The serine of the Asp-Ser-Leu motif is the landmark of an acyl carrier protein (ACP), being where its phosphopantetheine arm attaches. Our target is an ACP from Micromonospora, and the binder is a nanobody modelled over that serine. Structures and outcomes alike come from computation, and nothing here is measured.

Target: MAEVVTRMAALLARVLEDPALAQEVTADTNLLLDLGIDSLHMITFLLAVEEEFDVEIDFESLDSIHLESVKAFCHFALDGDGR

Starting nanobody: QVQLVESGGALVQPGGSLRLSCAASGFTSSIIVYRWYRQAPGKEREWVAAIIVPIGRLTYEDSVKGRFTISRDDARNTVYLQMNSLKPEDTAVYYCAAVDEDNLEGFLNPEGYSHWGQGTQVTVSS

The two are predicted to dock like this:
């Protein structure tokens, strides 16, 4: 989890063009409320996550509950087996 | 103001084809997602297909994969739904929905926060 969150923070810092986010983002960061992300940045971030982790994200099933923390997002995007 | 106008609905026989159009106007920022939905009599509206414009990703509901194709005319702010091998269960009012780049809520909750058209009737009758 800690290594994954570090990689997510780096992706967010790059996508949002804010290098400070690499150090500021934690497992508890709310992607909707704590970050000023618009729909274009969200699409760009989702694509970056797919590329970084070699996963396929179902954009149509993404909901606000998956964005309430980086931890929740990681489970949504990366948890293919439920465990 | 913001307007989406669907067209191309018709009565067709099973196995037939139709092409639906959705013309968008009045948006003040770039449209980043178009979605097609449909609603059959007595049923809830269901998602059919989407195009995510910035990355060119096309997605389809399982029952239409291989039969329906979504496409876009960049020059005219128009999306299409090519519907082939039509079946009676495809009978529905088809709706276009769009989300522009400033509307994260519309991306995440398209039914509640998208701009919608008035719909076009497709009837597939044996």
């Amino acid at each position: 989890m800690a290594e994954v969150v570090t990689r997510m923070a780096a992706l967010l810092a790059r996508v949002l063009e804010d290098p400070a986010l690499a150090q500021e983002v934690t497992a508890d960061t709310n992607l909707l409320l704590d970050l000023g992300i618009d729909s274009l940045h969200m699409i760009t971030f989702l694509l970056a996550v797919e590329e970084e982790f070699d996963v396929e994200i179902d954009f149509e099933s993404l909901d606000s509950i998956h964005l309430e923390s980086v931890k929740a997002f990681c489970h949504f995007a990366l948890d293919g087996d439920g465990r | 103001q913001v307007q989406l106008v669907e067209s191309g609905g018709a009565l067709v026989q099973p196995g037939g084809s139709l092409r639906l159009s959705c013309a968008a106007s009045g948006f003040t920022s770039s449209i980043i997602v178009y979605r097609w939905y449909r609603q059959a009599p007595g049923k809830e509206r269901e998602w059919v297909a989407a195009i995510i414009v910035p990355i060119g990703r096309l997605t389809y509901e399982d029952s239409v994969k291989g039969r329906f194709t979504i496409s876009r005319d960049d020059a005219r702010n128009t999306v299409y739904l090519q519907m082939n091998s039509l079946k009676p269960e495809d009978t529905a009012v088809y709706y276009c929905a769009a989300v522009d780049e400033d509307n994260l809520e519309g991306f995440l909750n398209p039914e509640g926060y998208s701009h919608w058209g008035q719909g076009t009737q497709v009837t597939v009758s044996s």

Numbering runs sequentially along each chain, not by an antibody scheme. The nanobody's CDR3 covers ACP Ser39 and nearby hydrophobic residues, while CDR2 lies against ACP Ile43 and Phe59. Each mutant changes the baseline, the best nanobody so far. Residues are the nanobody's unless introduced as ACP's.

## Mutant 1

Computed against the baseline, p.Pro54Ser with p.Asp100Asn is flat for binding. Ser54 only grazes ACP Leu40, where proline packs. Asn100 keeps the hydrogen bond to ACP Ser39, which uses the backbone and so probably needs no particular side chain. Neither change is kept.

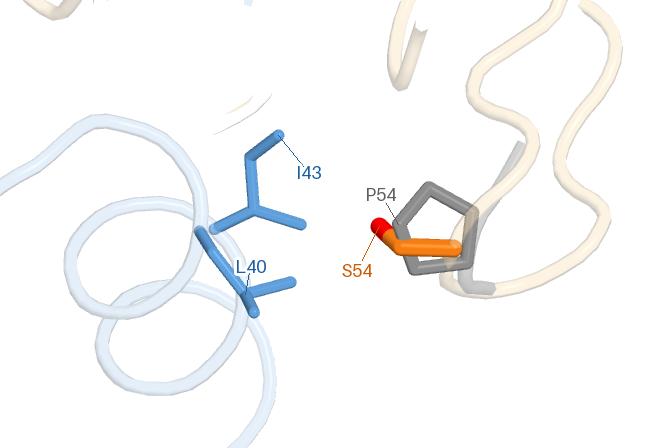
The p.Pro54Ser change beside ACP Leu40 and Ile43, with the old side chain gray, the new orange and the target's residues blue. Here and below, any dashes link polar atoms that lie close in one sampled model; the discussion ignores those that don't recur across predictions.

## Mutant 2

The predicted outcome of p.Arg35Ser with p.Ile52Asn is a large loss of binding, with no reliable pose. Serine cannot reproduce Arg35's salt bridge to ACP Glu60, and asparagine would bring a polar amide against ACP Ile43 and Phe59. Either could be responsible.

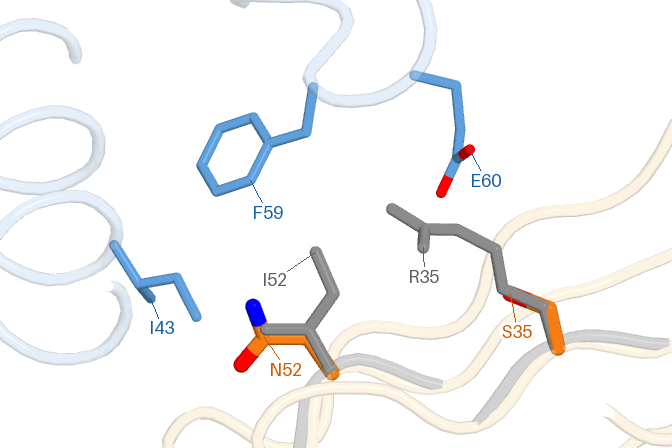
Changes p.Arg35Ser and p.Ile52Asn, overlaid on the baseline pose, with ACP Ile43, Phe59 and Glu60.

## Mutant 3

If p.Ile32Val and p.Phe107Arg are introduced, the predicted verdict is severe impairment, and placement becomes uncertain. Valine merely trims a side chain touching ACP Ser39 and Ile43. I suspect the arginine, which would bury a charge where Phe107 meets ACP Met42, Ile43, Leu46 and Phe59.

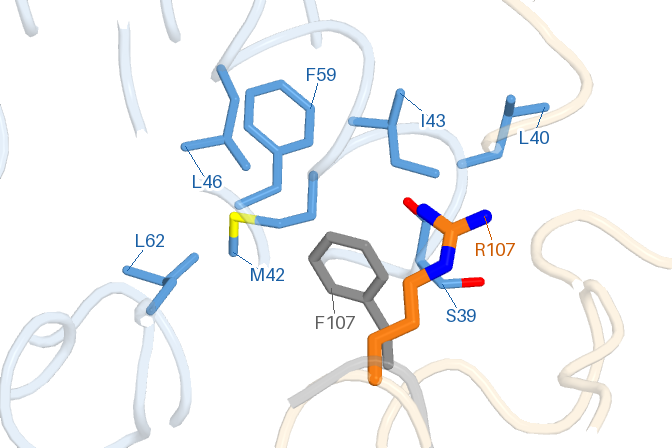
The p.Phe107Arg change on the baseline pose, among ACP Met42, Ile43, Leu46 and Phe59.

## Mutant 4

Against the baseline, p.Val99Asn with p.Glu101Asp computes as flat. Position 99 has no persistent contact either way. Asp101 loses the backbone hydrogen bonds to ACP Ser39 and sits near the like charge of ACP Asp38, while Leu108 gains ACP Ser64, perhaps compensating. The baseline stands.

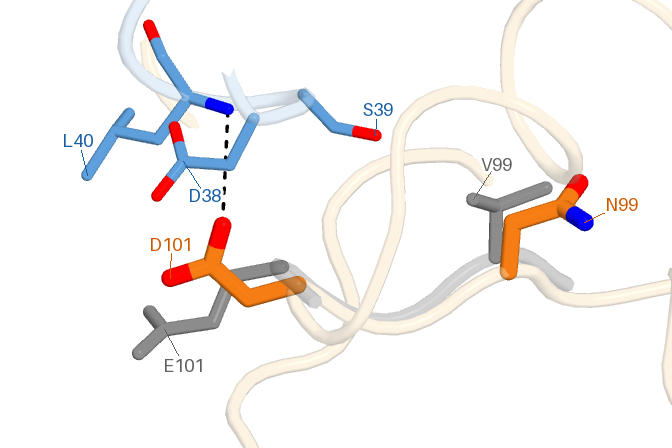
Changes p.Val99Asn and p.Glu101Asp with ACP Asp38, Ser39 and Leu40.

## Mutant 5

The expected outcome of p.Leu104Gly with p.Leu108Phe is essentially unchanged binding. Glycine gives up packing on ACP Leu32, Ile37, Asp38 and Met42. However, Phe108 adds ACP Ser64 and Phe107 reaches ACP Leu62, which may offset the loss. The pair is set aside.

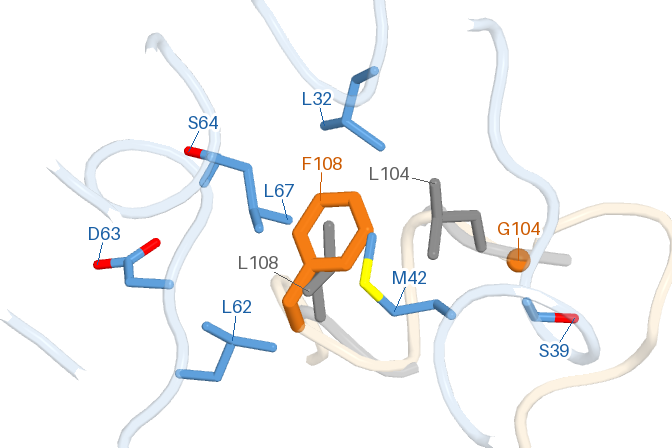
Changes p.Leu104Gly and p.Leu108Phe with ACP Leu32, Ser39, Leu62, Ser64 and Leu67.

## Mutant 6

With p.Pro54Arg and p.Ile55Tyr introduced, the modelled verdict is impairment. Arg54 still rests on ACP Leu40. Tyr55 keeps ACP Ile43, trades ACP Phe59 for Leu47 and hydrogen-bonds to ACP Thr44. These reasonable contacts do not explain the decline.

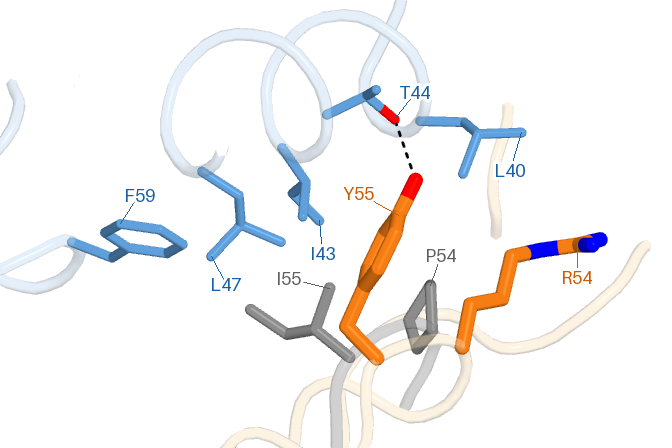
Changes p.Pro54Arg and p.Ile55Tyr with ACP Leu40, Ile43, Thr44 and Leu47.

## Mutant 7

Computed against the baseline, p.Ala50Lys with p.Glu101His is strongly negative for binding, and no dependable complex emerges. Ala50 just brushes ACP Glu60, so lysine might look attractive, but it may lack room. Histidine could also disturb the backbone pairing with ACP Ser39.

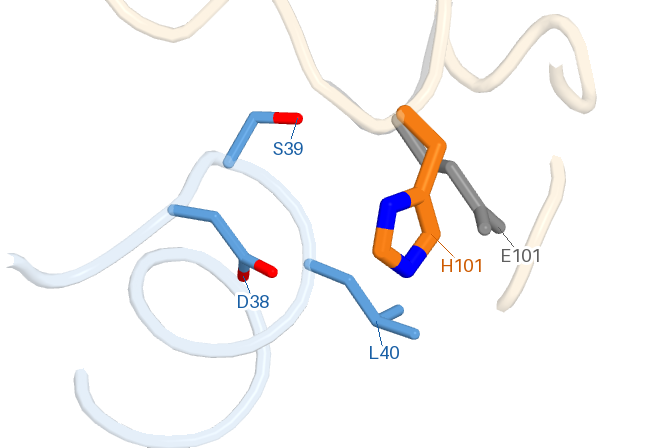
The p.Glu101His change with ACP Asp38, Ser39 and Leu40.

## Mutant 8

The predicted outcome of p.Glu101Lys with p.Leu104Ile is improved binding, and both enter the baseline. Lys101 extends the backbone hydrogen bonding from ACP Ser39 to Leu40, and its charge may suit nearby ACP Asp38, though no salt bridge appears. Ile104 releases ACP Ile37 but retains leucine's other packing.

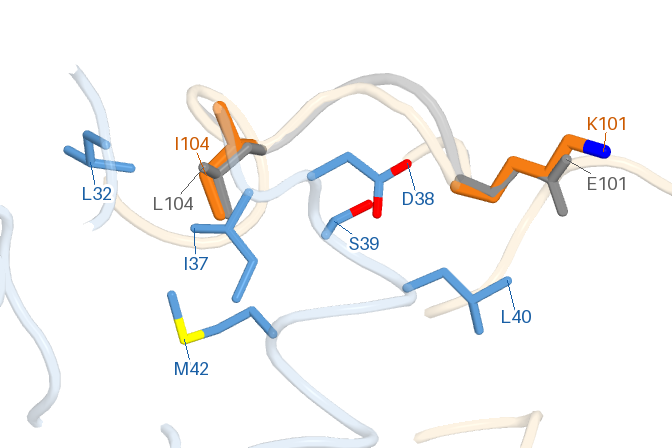
Changes p.Glu101Lys and p.Leu104Ile with ACP Leu32, Asp38, Ser39, Leu40 and Met42.

## Mutant 9

If p.Ile52Met, p.Pro54Phe and p.Phe107Asp are introduced, binding is expected to suffer badly. The docking is unreliable, so I can only infer why. The CDR2 changes stay hydrophobic, whereas Asp107 would press a carboxylate against ACP Met42, Leu46 and Phe59.

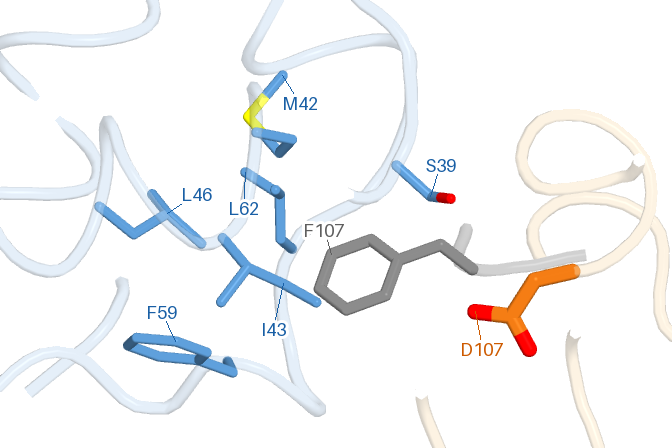
The p.Phe107Asp change on the baseline pose, with ACP Met42, Ile43, Leu46 and Phe59.

## Mutant 10

Relative to the baseline, p.Ile32Tyr with p.Leu108Arg computes as strongly negative, without a trustworthy pose. Leu108 lies on ACP Leu32, Leu62 and Leu67, a poor environment for a guanidinium group. Tyrosine's bulk may also crowd the interface near ACP Ser39.

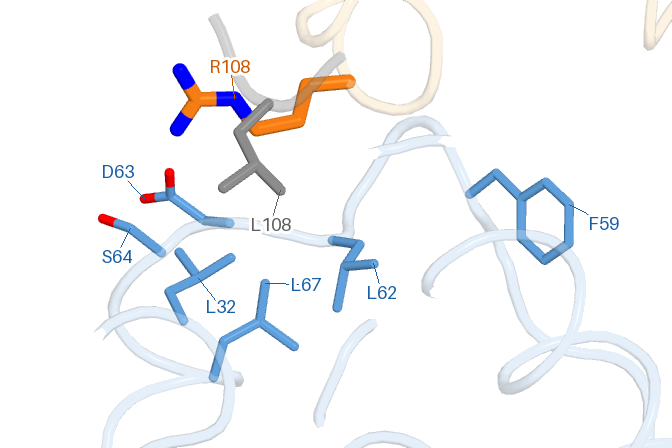
The p.Leu108Arg change with ACP Leu32, Leu62 and Leu67.

## Mutant 11

The modelled outcome of p.Ile52Trp with p.Phe107Val is a large loss, leaving the orientation unresolved. Both original residues touch ACP Ile43 and Phe59, and both replacements are hydrophobic. Size therefore seems to matter: tryptophan may overfill its space, or valine underfill the ring's.

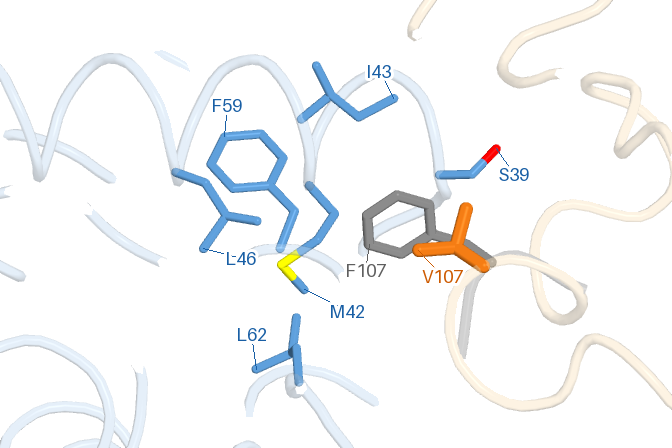
The p.Phe107Val change on the baseline pose, with ACP Met42, Ile43, Leu46 and Phe59.

## Mutant 12

With p.Ile55Pro, p.Arg57Glu and p.Asp100Ser introduced, the predicted verdict is severe impairment, with no convincing placement. Glu57 would turn the salt bridge with ACP Glu50 into repulsion, and proline may distort CDR2 over ACP Ile43. Position 100, which bonds through its backbone, is less suspect.

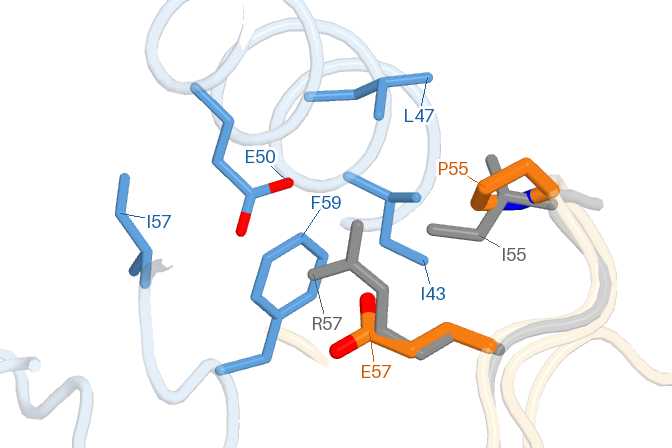
Changes p.Ile55Pro and p.Arg57Glu on the baseline pose, with ACP Ile43, Glu50 and Phe59.

## Mutant 13

Computed against the baseline, p.Asn103Asp with p.Gly112Ala is positive for binding, and both are carried forward. Before and after, position 103 only skims ACP Ser39 and position 112 has no lasting contact, so the interface offers no explanation.

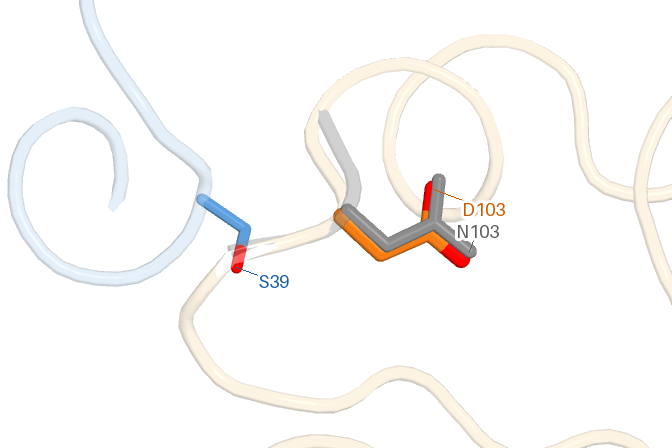
The p.Asn103Asp change beside ACP Ser39.

## Mutant 14

The predicted outcome of p.Asp103Asn with p.Leu108Ile is a loss of binding. The β-branched Ile108 leaves hydrophobic ACP Leu32 and touches ACP Asp63, plausibly a poorer fit. Reverting position 103 could also contribute, although its light contact with ACP Ser39 persists.

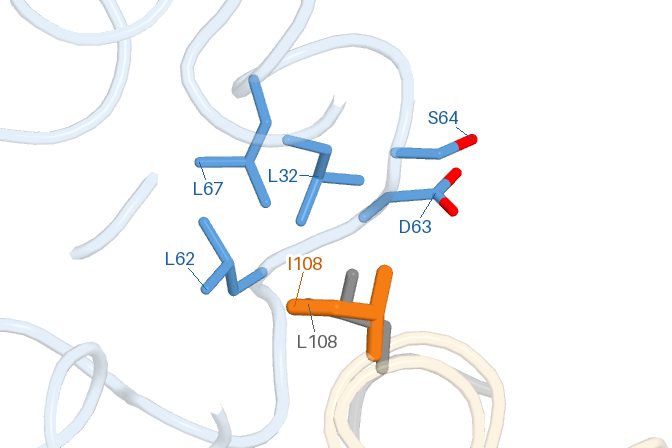
The p.Leu108Ile change with ACP Leu32, Leu62, Asp63 and Leu67.

## Mutant 15

If p.Ile55Phe, p.Gly56Asp and p.Glu105Leu are introduced, the computed verdict is improvement, and all join the baseline. Phe55 leaves ACP Phe59 to lie along the helix at ACP Ile43, Thr44 and Leu47, and Arg57 also gains ACP Leu47. The broad ring may cover this surface better, but positions 56 and 105, despite lacking stable contacts, could share the credit.

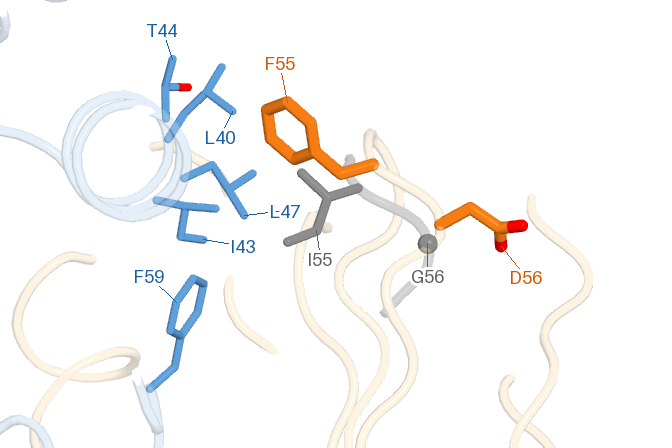
Changes p.Ile55Phe and p.Gly56Asp with ACP Ile43, Thr44, Leu47 and Phe59.

## Mutant 16

Against the baseline, p.Arg35Gln, p.Arg57Phe and p.Val99Ser together compute as strongly negative. The salt bridges to ACP Glu60 and Glu50 disappear, and the nanobody docks differently, with Phe57 on ACP Ser39 and neither Gln35 nor Ser99 engaged. The arginines probably help set its orientation.

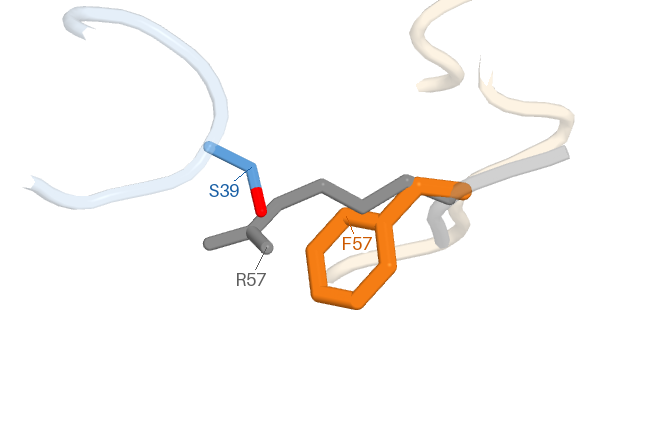
The p.Arg57Phe change beside ACP Ser39, with the old binder overlaid on the new pose.

## Mutant 17

The expected outcome of p.Lys101Asp with p.Ile104Leu is weaker binding. Asp101 makes backbone hydrogen bonds to ACP Ser39 and Leu40, and Leu104 regains ACP Ile37, but Leu108 loses ACP Leu32. This roughly reverses mutant 8, again leaving charge and packing effects unseparated.

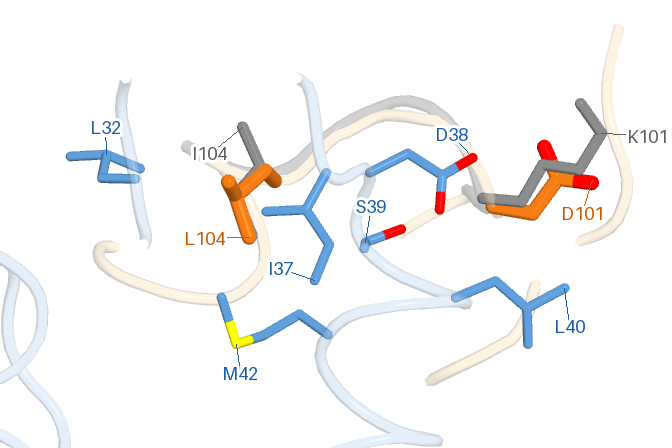
Changes p.Lys101Asp and p.Ile104Leu with ACP Leu32, Ile37, Asp38, Ser39 and Leu40.

## Mutant 18

With p.Lys101Arg and p.Leu108Asp introduced, the predicted verdict is severe impairment, and the complex is poorly defined. Arginine preserves the charge near ACP Ser39. The likelier cause is aspartate, which would have to shed water against ACP Leu32, Leu62 and Leu67.

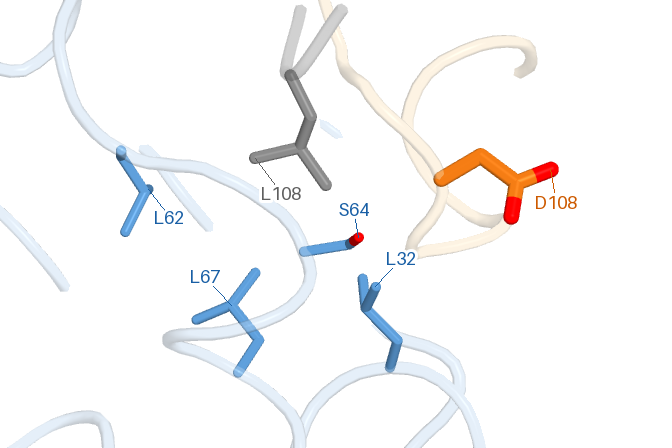
The p.Leu108Asp change on the baseline pose, with ACP Leu32, Leu62 and Leu67.

## Mutant 19

Computed against the baseline, p.Arg57Asn with p.Asp102Tyr is strongly negative for binding. Asn57 scarcely reaches ACP Leu47, losing the salt bridge to ACP Glu50, the packing on ACP Phe59 and a hydrogen bond to ACP Ile57's backbone. Tyr102 removes a like charge beside ACP Asp38, which ought to help, so I suspect the missing arginine.

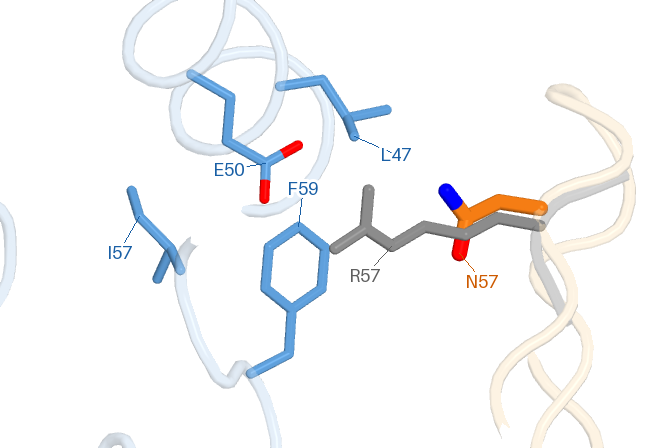
The p.Arg57Asn change with ACP Leu47, Glu50, Ile57 and Phe59.

## What the target wants

The best design is mutant 15, predicted to bind far better than the start, with a confidently modelled interface. It carries p.Ile55Phe, p.Gly56Asp, p.Glu101Lys, p.Asn103Asp, p.Leu104Ile, p.Glu105Leu and p.Gly112Ala.

Final nanobody: QVQLVESGGALVQPGGSLRLSCAASGFTSSIIVYRWYRQAPGKEREWVAAIIVPFDRLTYEDSVKGRFTISRDDARNTVYLQMNSLKPEDTAVYYCAAVDKDDILGFLNPEAYSHWGQGTQVTVSS

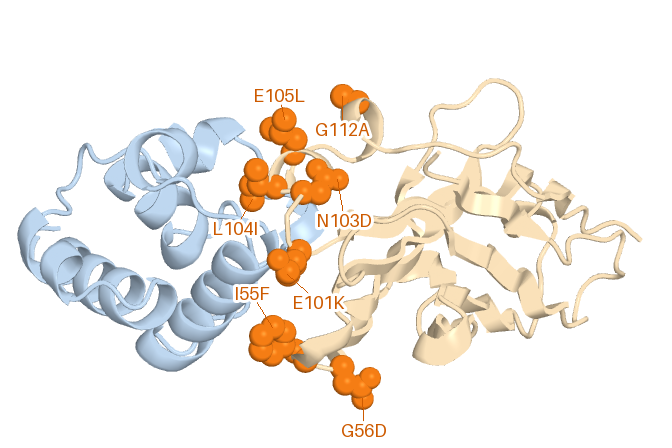
The final complex, with ACP pale blue, the nanobody pale orange and side chains differing from the start as orange spheres.

No change is tested alone, so individual preferences are inferences. The predictions favor a hydrophobic core: Phe107 against ACP Met42, Ile43, Leu46 and Phe59, leucine or perhaps phenylalanine at 108 against ACP Leu32, Leu62 and Leu67, and a medium-sized Ile52 on ACP Ile43 and Phe59. Around it they favor Arg35 and Arg57, paired with ACP Glu60 and Glu50 respectively.

The edges look more permissive. Phe55 suits the ACP helix, Ile104 supplies useful but apparently replaceable packing, and positions 100 and 101 hold ACP Ser39 through their backbone, with lysine at 101 in the best designs. The predictions argue against charge at 107 or 108, a small residue at 107, a polar or oversized one at 52, and giving up either arginine.